# Recognizing a charged rim and a nonpolar sheet

L-threonylcarbamoyladenylate synthase from Mycoplasmatota presents two kinds of chemistry side by side. Flexible lysines and arginines line the site and call for polar partners, while neighboring strands offer isoleucines for nonpolar packing. Here a helical minibinder of 93 residues must accommodate both. All structures and changes in binding described below are computed, and none has been checked by experiment.

Target sequence: MNEYDKLFITTTDTIVGIGGIVSNEVLDALYSIKNRPREKKIIILVSSIDQARTFKEWNERADELAKKVWPGAVTIIINNQGFRMPNQKGLLKLIDSIGPVYMTSANISGQKTISIDQANEVFPNIKNIYNFGKPSGKPSDIYNLDTNEIIKRN

Starting binder: DEFENGGSGEISEEAQELIDEYVEEFEEKLREAYERNGGRYDRREMERVARRQYREFKREVRRRREQGEFSDEEAEEAEERAWRQMTTIALWM

Computed backbone of the complex, before any changes:
């Protein structure tokens, strides 16, 4: 069994991502395959606000904001965990069926994100590749509720 | 009516635009530093990038403050927001 067997690459509404079902095993694999520094956090994608509510980090502040901005290109950070409900129906259906997923950009750390057509070349060890349509290319805005910051990104 | 950026003071649209510009540039500079290091995280280099970007931001804020474009209170709030946002970028992006 390859340590990367639980990972997948997918288009999202914003960029092409790499992720897997929330677990310590998946998290370790993501840091490994991306050569990502352990200091950097990885967000969780959810299929619904109800799915976000199952996490201990989630609270009423995050819930009220999510009702106004989700689904969409808005990441909510609360209690040291990032969450997003992507605005892409195919991906939402997948996440609804398998559960919440860790997700980060599909690139080796420090390199540009890739198109879905490049996934097999850049990540030859990832078997599962989903194409739900072309991402916007624009990263999500960040609402950090722990610091009360809004970061708009282009 | 909603969530807004932290801090008790108001800042102008111009000050917020300056913050947005420098934070966006910071994200790019971090990406470039990772590329130079072959995708390896070097804490000291990342901290140097952050300190340099923040110093440049503060220099520009001071210039505008001296020209009367920013009040003392606006300058302080802008610097605090910029640092908090750069910290979020460094940790989550």

Substitutions always refer to the binder, and target residues are labeled as such.

## 1. p.Glu28Arg, p.Asp42Glu and p.Glu76Arg

None of these three acidic residues touches the target steadily. Predicted binding is essentially unchanged, and the starting design stays. The replacements also find no lasting partner, which probably explains why two charge reversals matter so little.

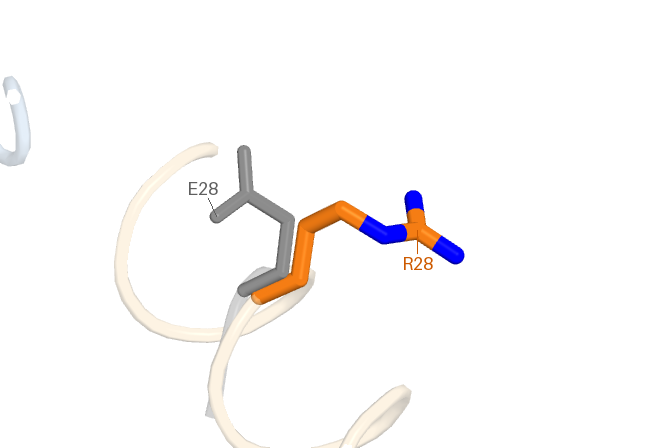
The p.Glu28Arg site, old side chain gray and new orange, with no target residue (blue in close-ups) near enough to draw. Here and below, any dashes link polar atoms that lie close in one sampled model; the text follows the consensus of the predictions, so the two can differ.

## 2. p.Phe3Ile, p.Glu4Lys and p.Glu27Asp

In the N-terminal loop, Phe3 rests against target Tyr143, Leu145, Asn148 and Ile150, and Glu4 grazes the last two. Glu27 in helix 1 pairs with target Arg153. This mutant is predicted to bind far more tightly and becomes the best design so far.

Ile3 and Lys4 make no steady contact, while Asp27 keeps the salt bridge. The binder shifts, bringing Tyr34 to target Arg36 and Asn107. Releasing the N-terminus may permit a better fit elsewhere, although no single substitution can be credited.

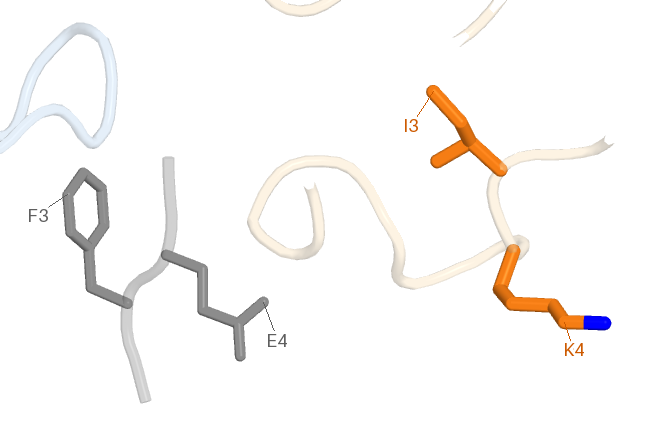
The p.Phe3Ile and p.Glu4Lys sites, with the old binder overlaid on the new pose and no target residue near enough to draw.

## 3. p.Arg40His and p.Tyr41His

In the loop after helix 1, Arg40 lies against target Lys34 and Phe123 and hydrogen-bonds to the target's Val122 backbone. Tyr41 covers target Arg36, Pro37 and Lys40. The modelled interface deteriorates sharply.

His41 preserves the tyrosine's contacts, but His40 reaches only the backbone of target Ile33, and hydrogen bonds to target Arg36 disappear. Histidine probably lacks the reach needed at position 40.

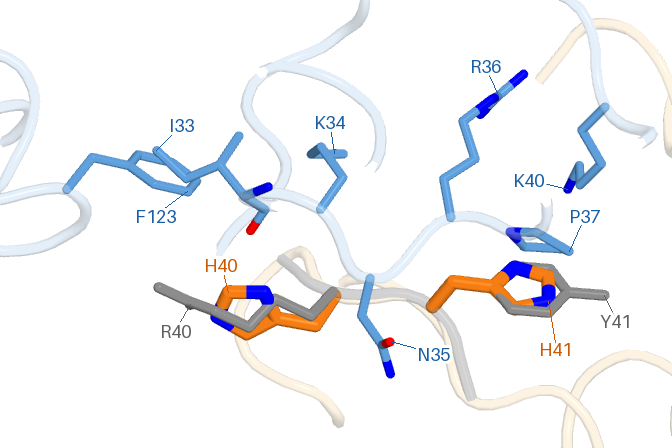
Substitutions p.Arg40His and p.Tyr41His beside target Ile33, Lys34, Arg36, Pro37 and Phe123.

## 4. p.Gly6Glu, p.Asp42Glu and p.Leu91Ala

Loop residues Gly6 and Asp42 have no steady partners. Leu91 in helix 3 leans on target Lys40 and Lys41, and its backbone bonds to target Arg36 and Lys41. Predicted binding is reduced.

Ala91 keeps only the backbone bond to target Lys41, Met93 leaves target Ile142 and Arg153, and Glu6 brushes target Asn148. The cost cannot be assigned to one change.

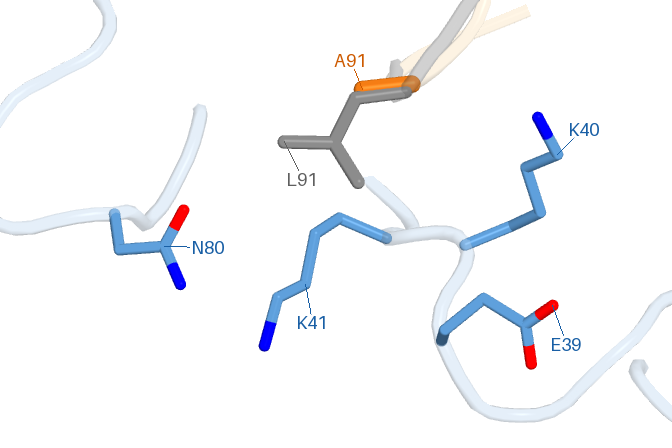
Substitution p.Leu91Ala with target Glu39, Lys40, Lys41 and Asn80.

## 5. p.Asp42Glu, p.Arg43Leu and p.Gln85Met

Beside the unengaged Asp42, Arg43 of helix 2 forms a salt bridge with target Glu39. Gln85 in helix 3 touches target Ile151. Predicted binding is much weaker.

Met85 adds contact with target Glu149, but Leu43 cannot form the salt bridge, and the preceding loop loses contacts with target Lys34. The ion pair may help hold that loop in place.

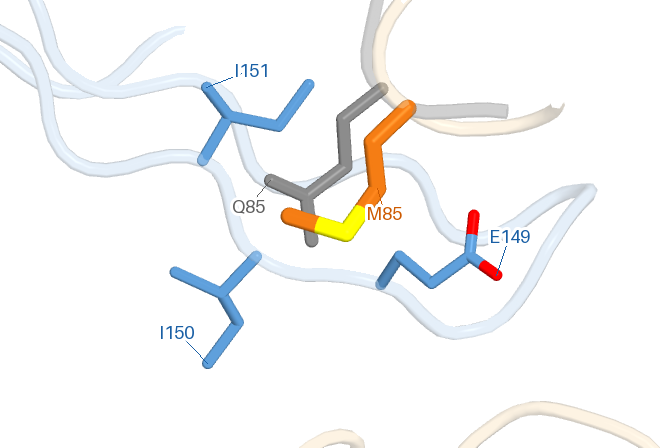
Substitution p.Gln85Met beside target Glu149, Ile150 and Ile151.

## 6. p.Ile89Leu and p.Leu91Ala

In helix 3, Ile89 meets target Ile151, and Leu91 meets target Lys40 and Lys41. Predicted binding is about the same, so neither substitution is kept.

Leu89 preserves the nonpolar contact. Packing at positions 91 and 93 is lost as in mutant 4, which suggests that it is dispensable and that the earlier penalty involves another substitution.

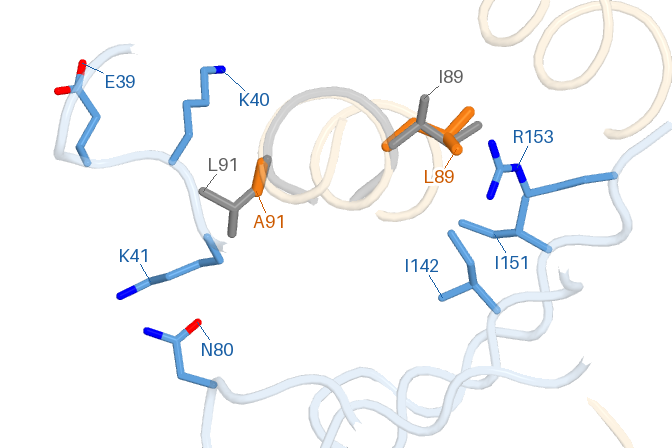
Substitutions p.Ile89Leu and p.Leu91Ala with target Lys40, Lys41, Ile142, Ile151 and Arg153.

## 7. p.Gly7Phe and p.Gln85Met

Gly7 in the N-terminal loop has no steady contact, while Gln85 rests on target Ile151. The modelled interface neither improves nor deteriorates appreciably, and the mutant is set aside.

Phe7 finds no partner, and Met85 again reaches target Glu149. With Met85 tolerated here and Glu42 in mutant 1, losing Arg43 becomes the likeliest explanation for mutant 5.

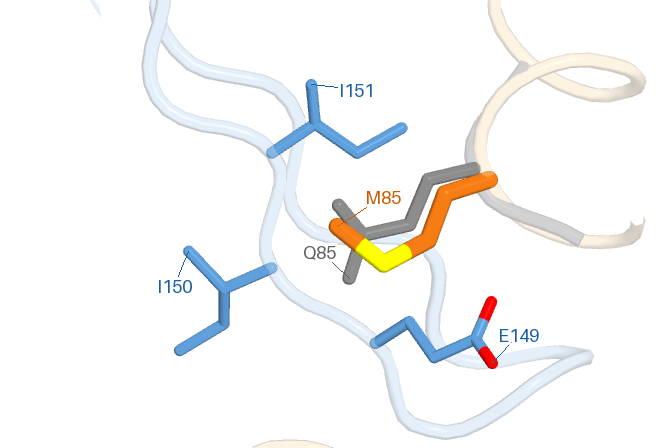
Substitution p.Gln85Met facing target Glu149, Ile150 and Ile151.

## 8. p.Gly39Val, p.Tyr41Ile and p.Arg84Ser

The backbones of Gly39 and Tyr41 bond to target Lys34, and Arg84 in helix 3 pairs with target Glu149. The mutant is predicted to bind far more weakly.

The binder moves, Val39 bonds to target Asn35, and Ile41 only skims target Pro37. Ser84 replaces the salt bridge with a hydrogen bond. Two β-branched residues may distort the loop, though the lost charge could also contribute.

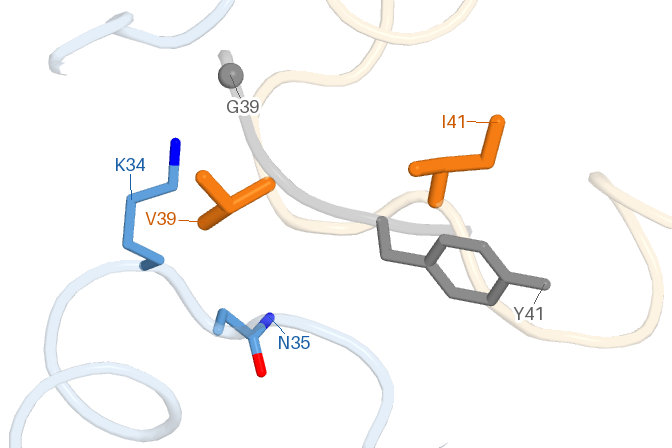
Substitutions p.Gly39Val and p.Tyr41Ile near target Lys34 and Asn35, with the old binder overlaid on the new pose.

## 9. p.Asp27Glu, p.Leu91Gln and p.Met93Leu

Asp27 pairs with target Arg153, Leu91 lies along target Lys40 and Lys41, and the terminal Met93 contacts target Arg36, Ile142 and Arg153. Predicted binding is greatly reduced.

Glu27 retains the salt bridge and Gln91 bonds to target Asn80, but the binder shifts and Tyr34 leaves target Arg36 and Asn107. This partly reverses mutant 2, hinting that the shorter acid helps position helix 1.

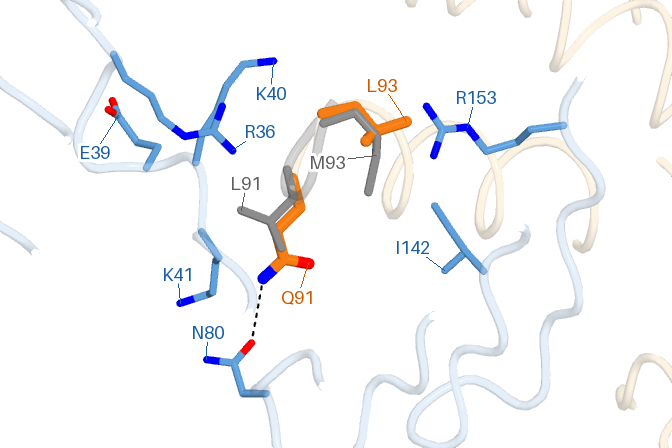
Substitutions p.Leu91Gln and p.Met93Leu with target Arg36, Lys40, Lys41, Asn80, Ile142 and Arg153.

## 10. p.Arg31Ser and p.Arg84Tyr

Arg31 in helix 1 bonds to the backbone of target Asn154, despite the like charge of nearby target Arg153. Arg84 pairs with target Glu149. Predicted binding is far weaker.

The binder cannot be placed reliably, so no contacts explain the result. Either arginine may be an important anchor.

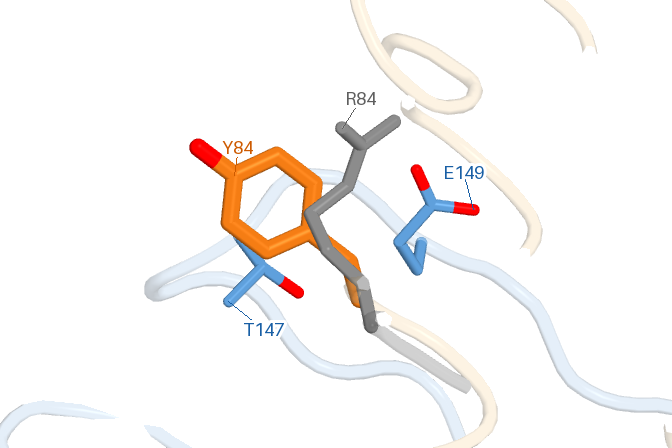
Substitution p.Arg84Tyr near target Thr147 and Glu149.

## 11. p.Glu24Gln and p.Leu91Ala

Glu24 in helix 1 hydrogen-bonds to target Asn154, and Leu91 sits against target Lys40 and Lys41. The modelled interface improves, making this the best design so far.

Gln24 keeps its partner and adds packing and a hydrogen bond at target Lys152. Unlike a carboxylate, its amide can donate to a backbone carbonyl. Ala91 sheds contacts as before and has accompanied no earlier gain, so Gln24 is the likelier contributor, although it is not tested alone.

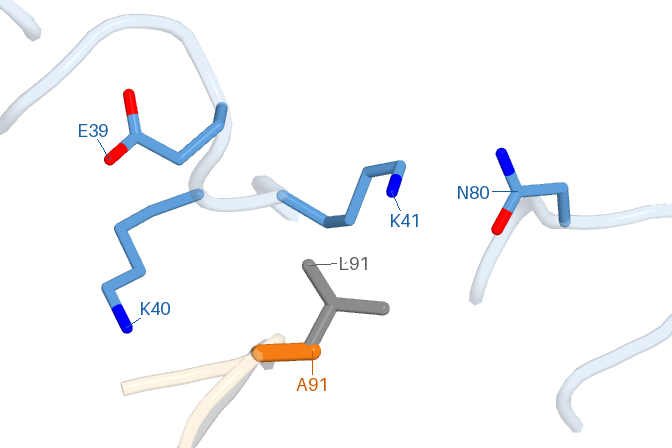
Substitution p.Leu91Ala beside target Glu39, Lys40, Lys41 and Asn80.

## 12. p.Glu35Ser, p.Arg81Lys and p.Ile89Trp

Glu35 in helix 1 touches target Asn107. In helix 3, Arg81 grazes target Glu149 and Ile89 meets target Ile151. Predicted binding is severely reduced.

No trustworthy arrangement of the complex emerges. Tryptophan may be too bulky where leucine fits, but this is conjecture.

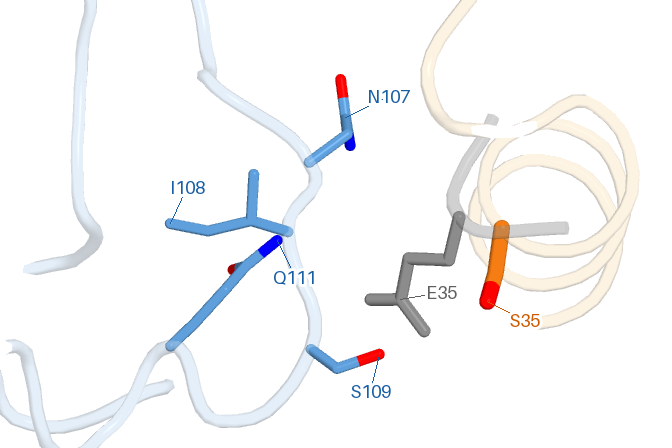
Substitution p.Glu35Ser, overlaid on the earlier design's pose, near target Asn107, Ile108, Ser109 and Gln111.

## 13. p.Gly39Asn, p.Arg40Gln and p.Ile89Met

Gly39 and Arg40 together hold target Lys34, Val122 and Phe123, while Ile89 covers target Ile151. The modelled interface deteriorates greatly.

Asn39 turns to target Asn107 and Phe123, Gln40 to target Ile33 and Asn35, and Met89 to target Arg153. Tyr34 loses its bond to target Arg36. The new contacts apparently cannot replace the original loop arrangement.

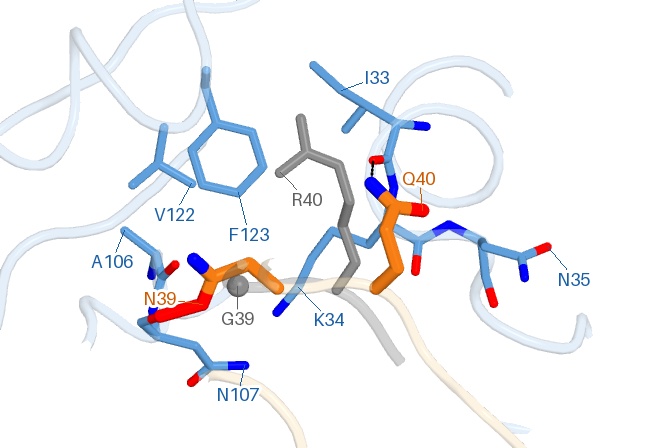
Substitutions p.Gly39Asn and p.Arg40Gln among target Ile33, Lys34, Asn35, Asn107, Val122 and Phe123.

## 14. p.Gln85Tyr, p.Thr88Ile and p.Met93Gln

Gln85 and Thr88 in helix 3 share target Ile151. Thr88 also hydrogen-bonds to target Asn144, and the Met93 backbone to target Arg36. This mutant is predicted to bind more weakly.

Tyr85 and Ile88 broaden the packing, and Gln93 keeps the backbone bond. Isoleucine has no hydroxyl, however, and leaving target Asn144 without that partner may outweigh the added contact.

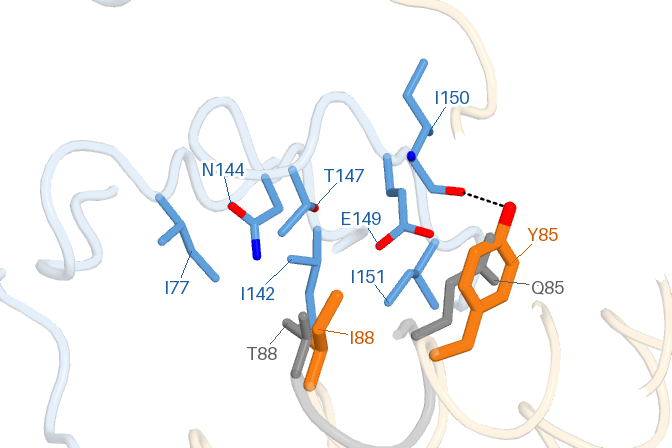
Substitutions p.Gln85Tyr and p.Thr88Ile with target Ile142, Asn144, Glu149 and Ile151.

## 15. p.Arg40Tyr and p.Gln85Lys

Arg40 spans target Lys34, Val122 and Phe123, and Gln85 touches target Ile151. Predicted binding is much weaker.

Lys85 gains a salt bridge with target Glu149, yet Tyr40 misses target Val122 and Phe123, and Tyr34 loses target Arg36 and Asn107. As with histidine and glutamine, the missing arginine is the probable cause.

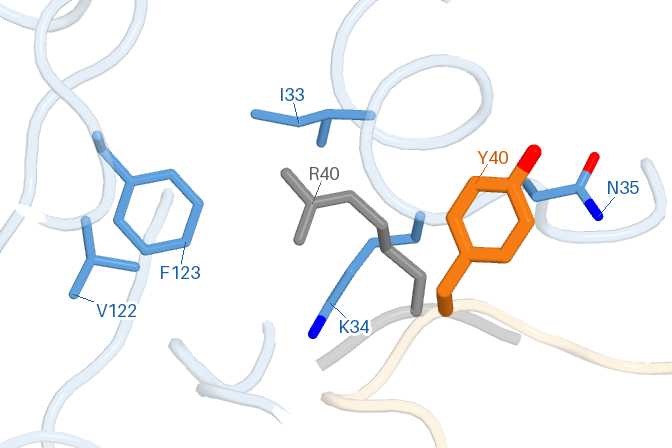
Substitution p.Arg40Tyr beside target Ile33, Lys34, Asn35, Val122 and Phe123.

## 16. p.Glu28Trp, p.Arg31Phe and p.Glu35Gln

Along helix 1, Glu28 skims target Asn154, Arg31 contacts target Pro139 and Asn154, and Glu35 meets target Asn107. The modelled interface deteriorates.

The replacements spread along the target loop from Asn107 to Gln111. Position 31 gives up its hydrogen bond, however, and Arg40 loses its bond to target Val122. Aromatic packing on this largely polar loop seems a poor exchange.

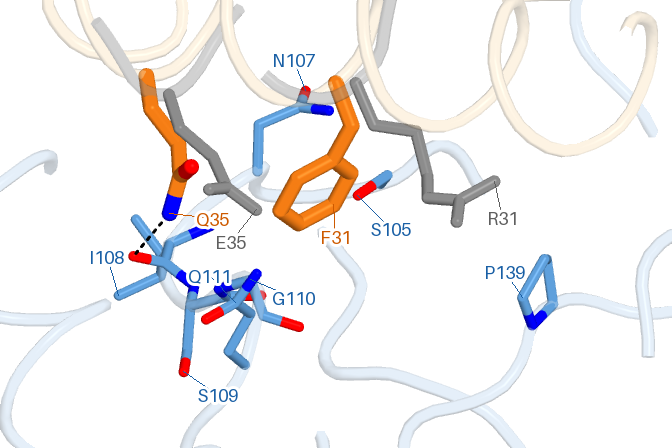
Substitutions p.Arg31Phe and p.Glu35Gln with target Asn107, Ile108, Ser109 and Pro139.

## What the predictions favor

Mutant 11 is the overall best and is predicted to bind far more tightly than the starting design, with a confidently modelled interface. It carries p.Phe3Ile, p.Glu4Lys, p.Glu24Gln, p.Glu27Asp and p.Leu91Ala.

Final binder: DEIKNGGSGEISEEAQELIDEYVQEFDEKLREAYERNGGRYDRREMERVARRQYREFKREVRRRREQGEFSDEEAEEAEERAWRQMTTIAAWM

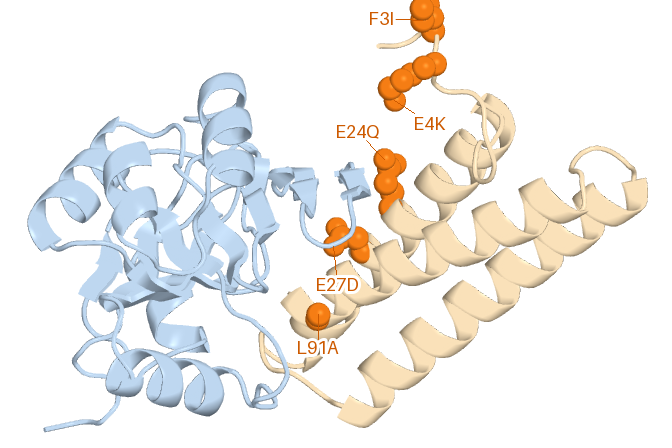
The final complex, with the target pale blue, the binder pale orange and side chains that differ from the start as orange spheres.

On helix 1, the predictions favor polar groups matched to the target's C-terminal residues: an amide at 24, a short acid at 27 and arginine at 31. Tyr34 should reach target Arg36, a bond missing from many of the poorest mutants. Beyond it, they favor a compact Gly39, a long Arg40, backbone bonding and a ring at 41, and Arg43 opposite target Glu39.

On helix 3, they favor Arg84 opposite target Glu149, a hydroxyl at 88 for target Asn144, and isoleucine or leucine at 89 against target Ile151. Alanine suffices at 91, where the backbone makes the bond. Trp92, never varied, lies against a broad patch that includes target Ile42, Ile43 and Ile77.

Because the substitutions come in groups, these preferences remain inferences. Together they argue against removing the anchoring arginines, placing β-branched residues in the loop after helix 1, or trading well-placed hydrogen bonds for nonpolar bulk.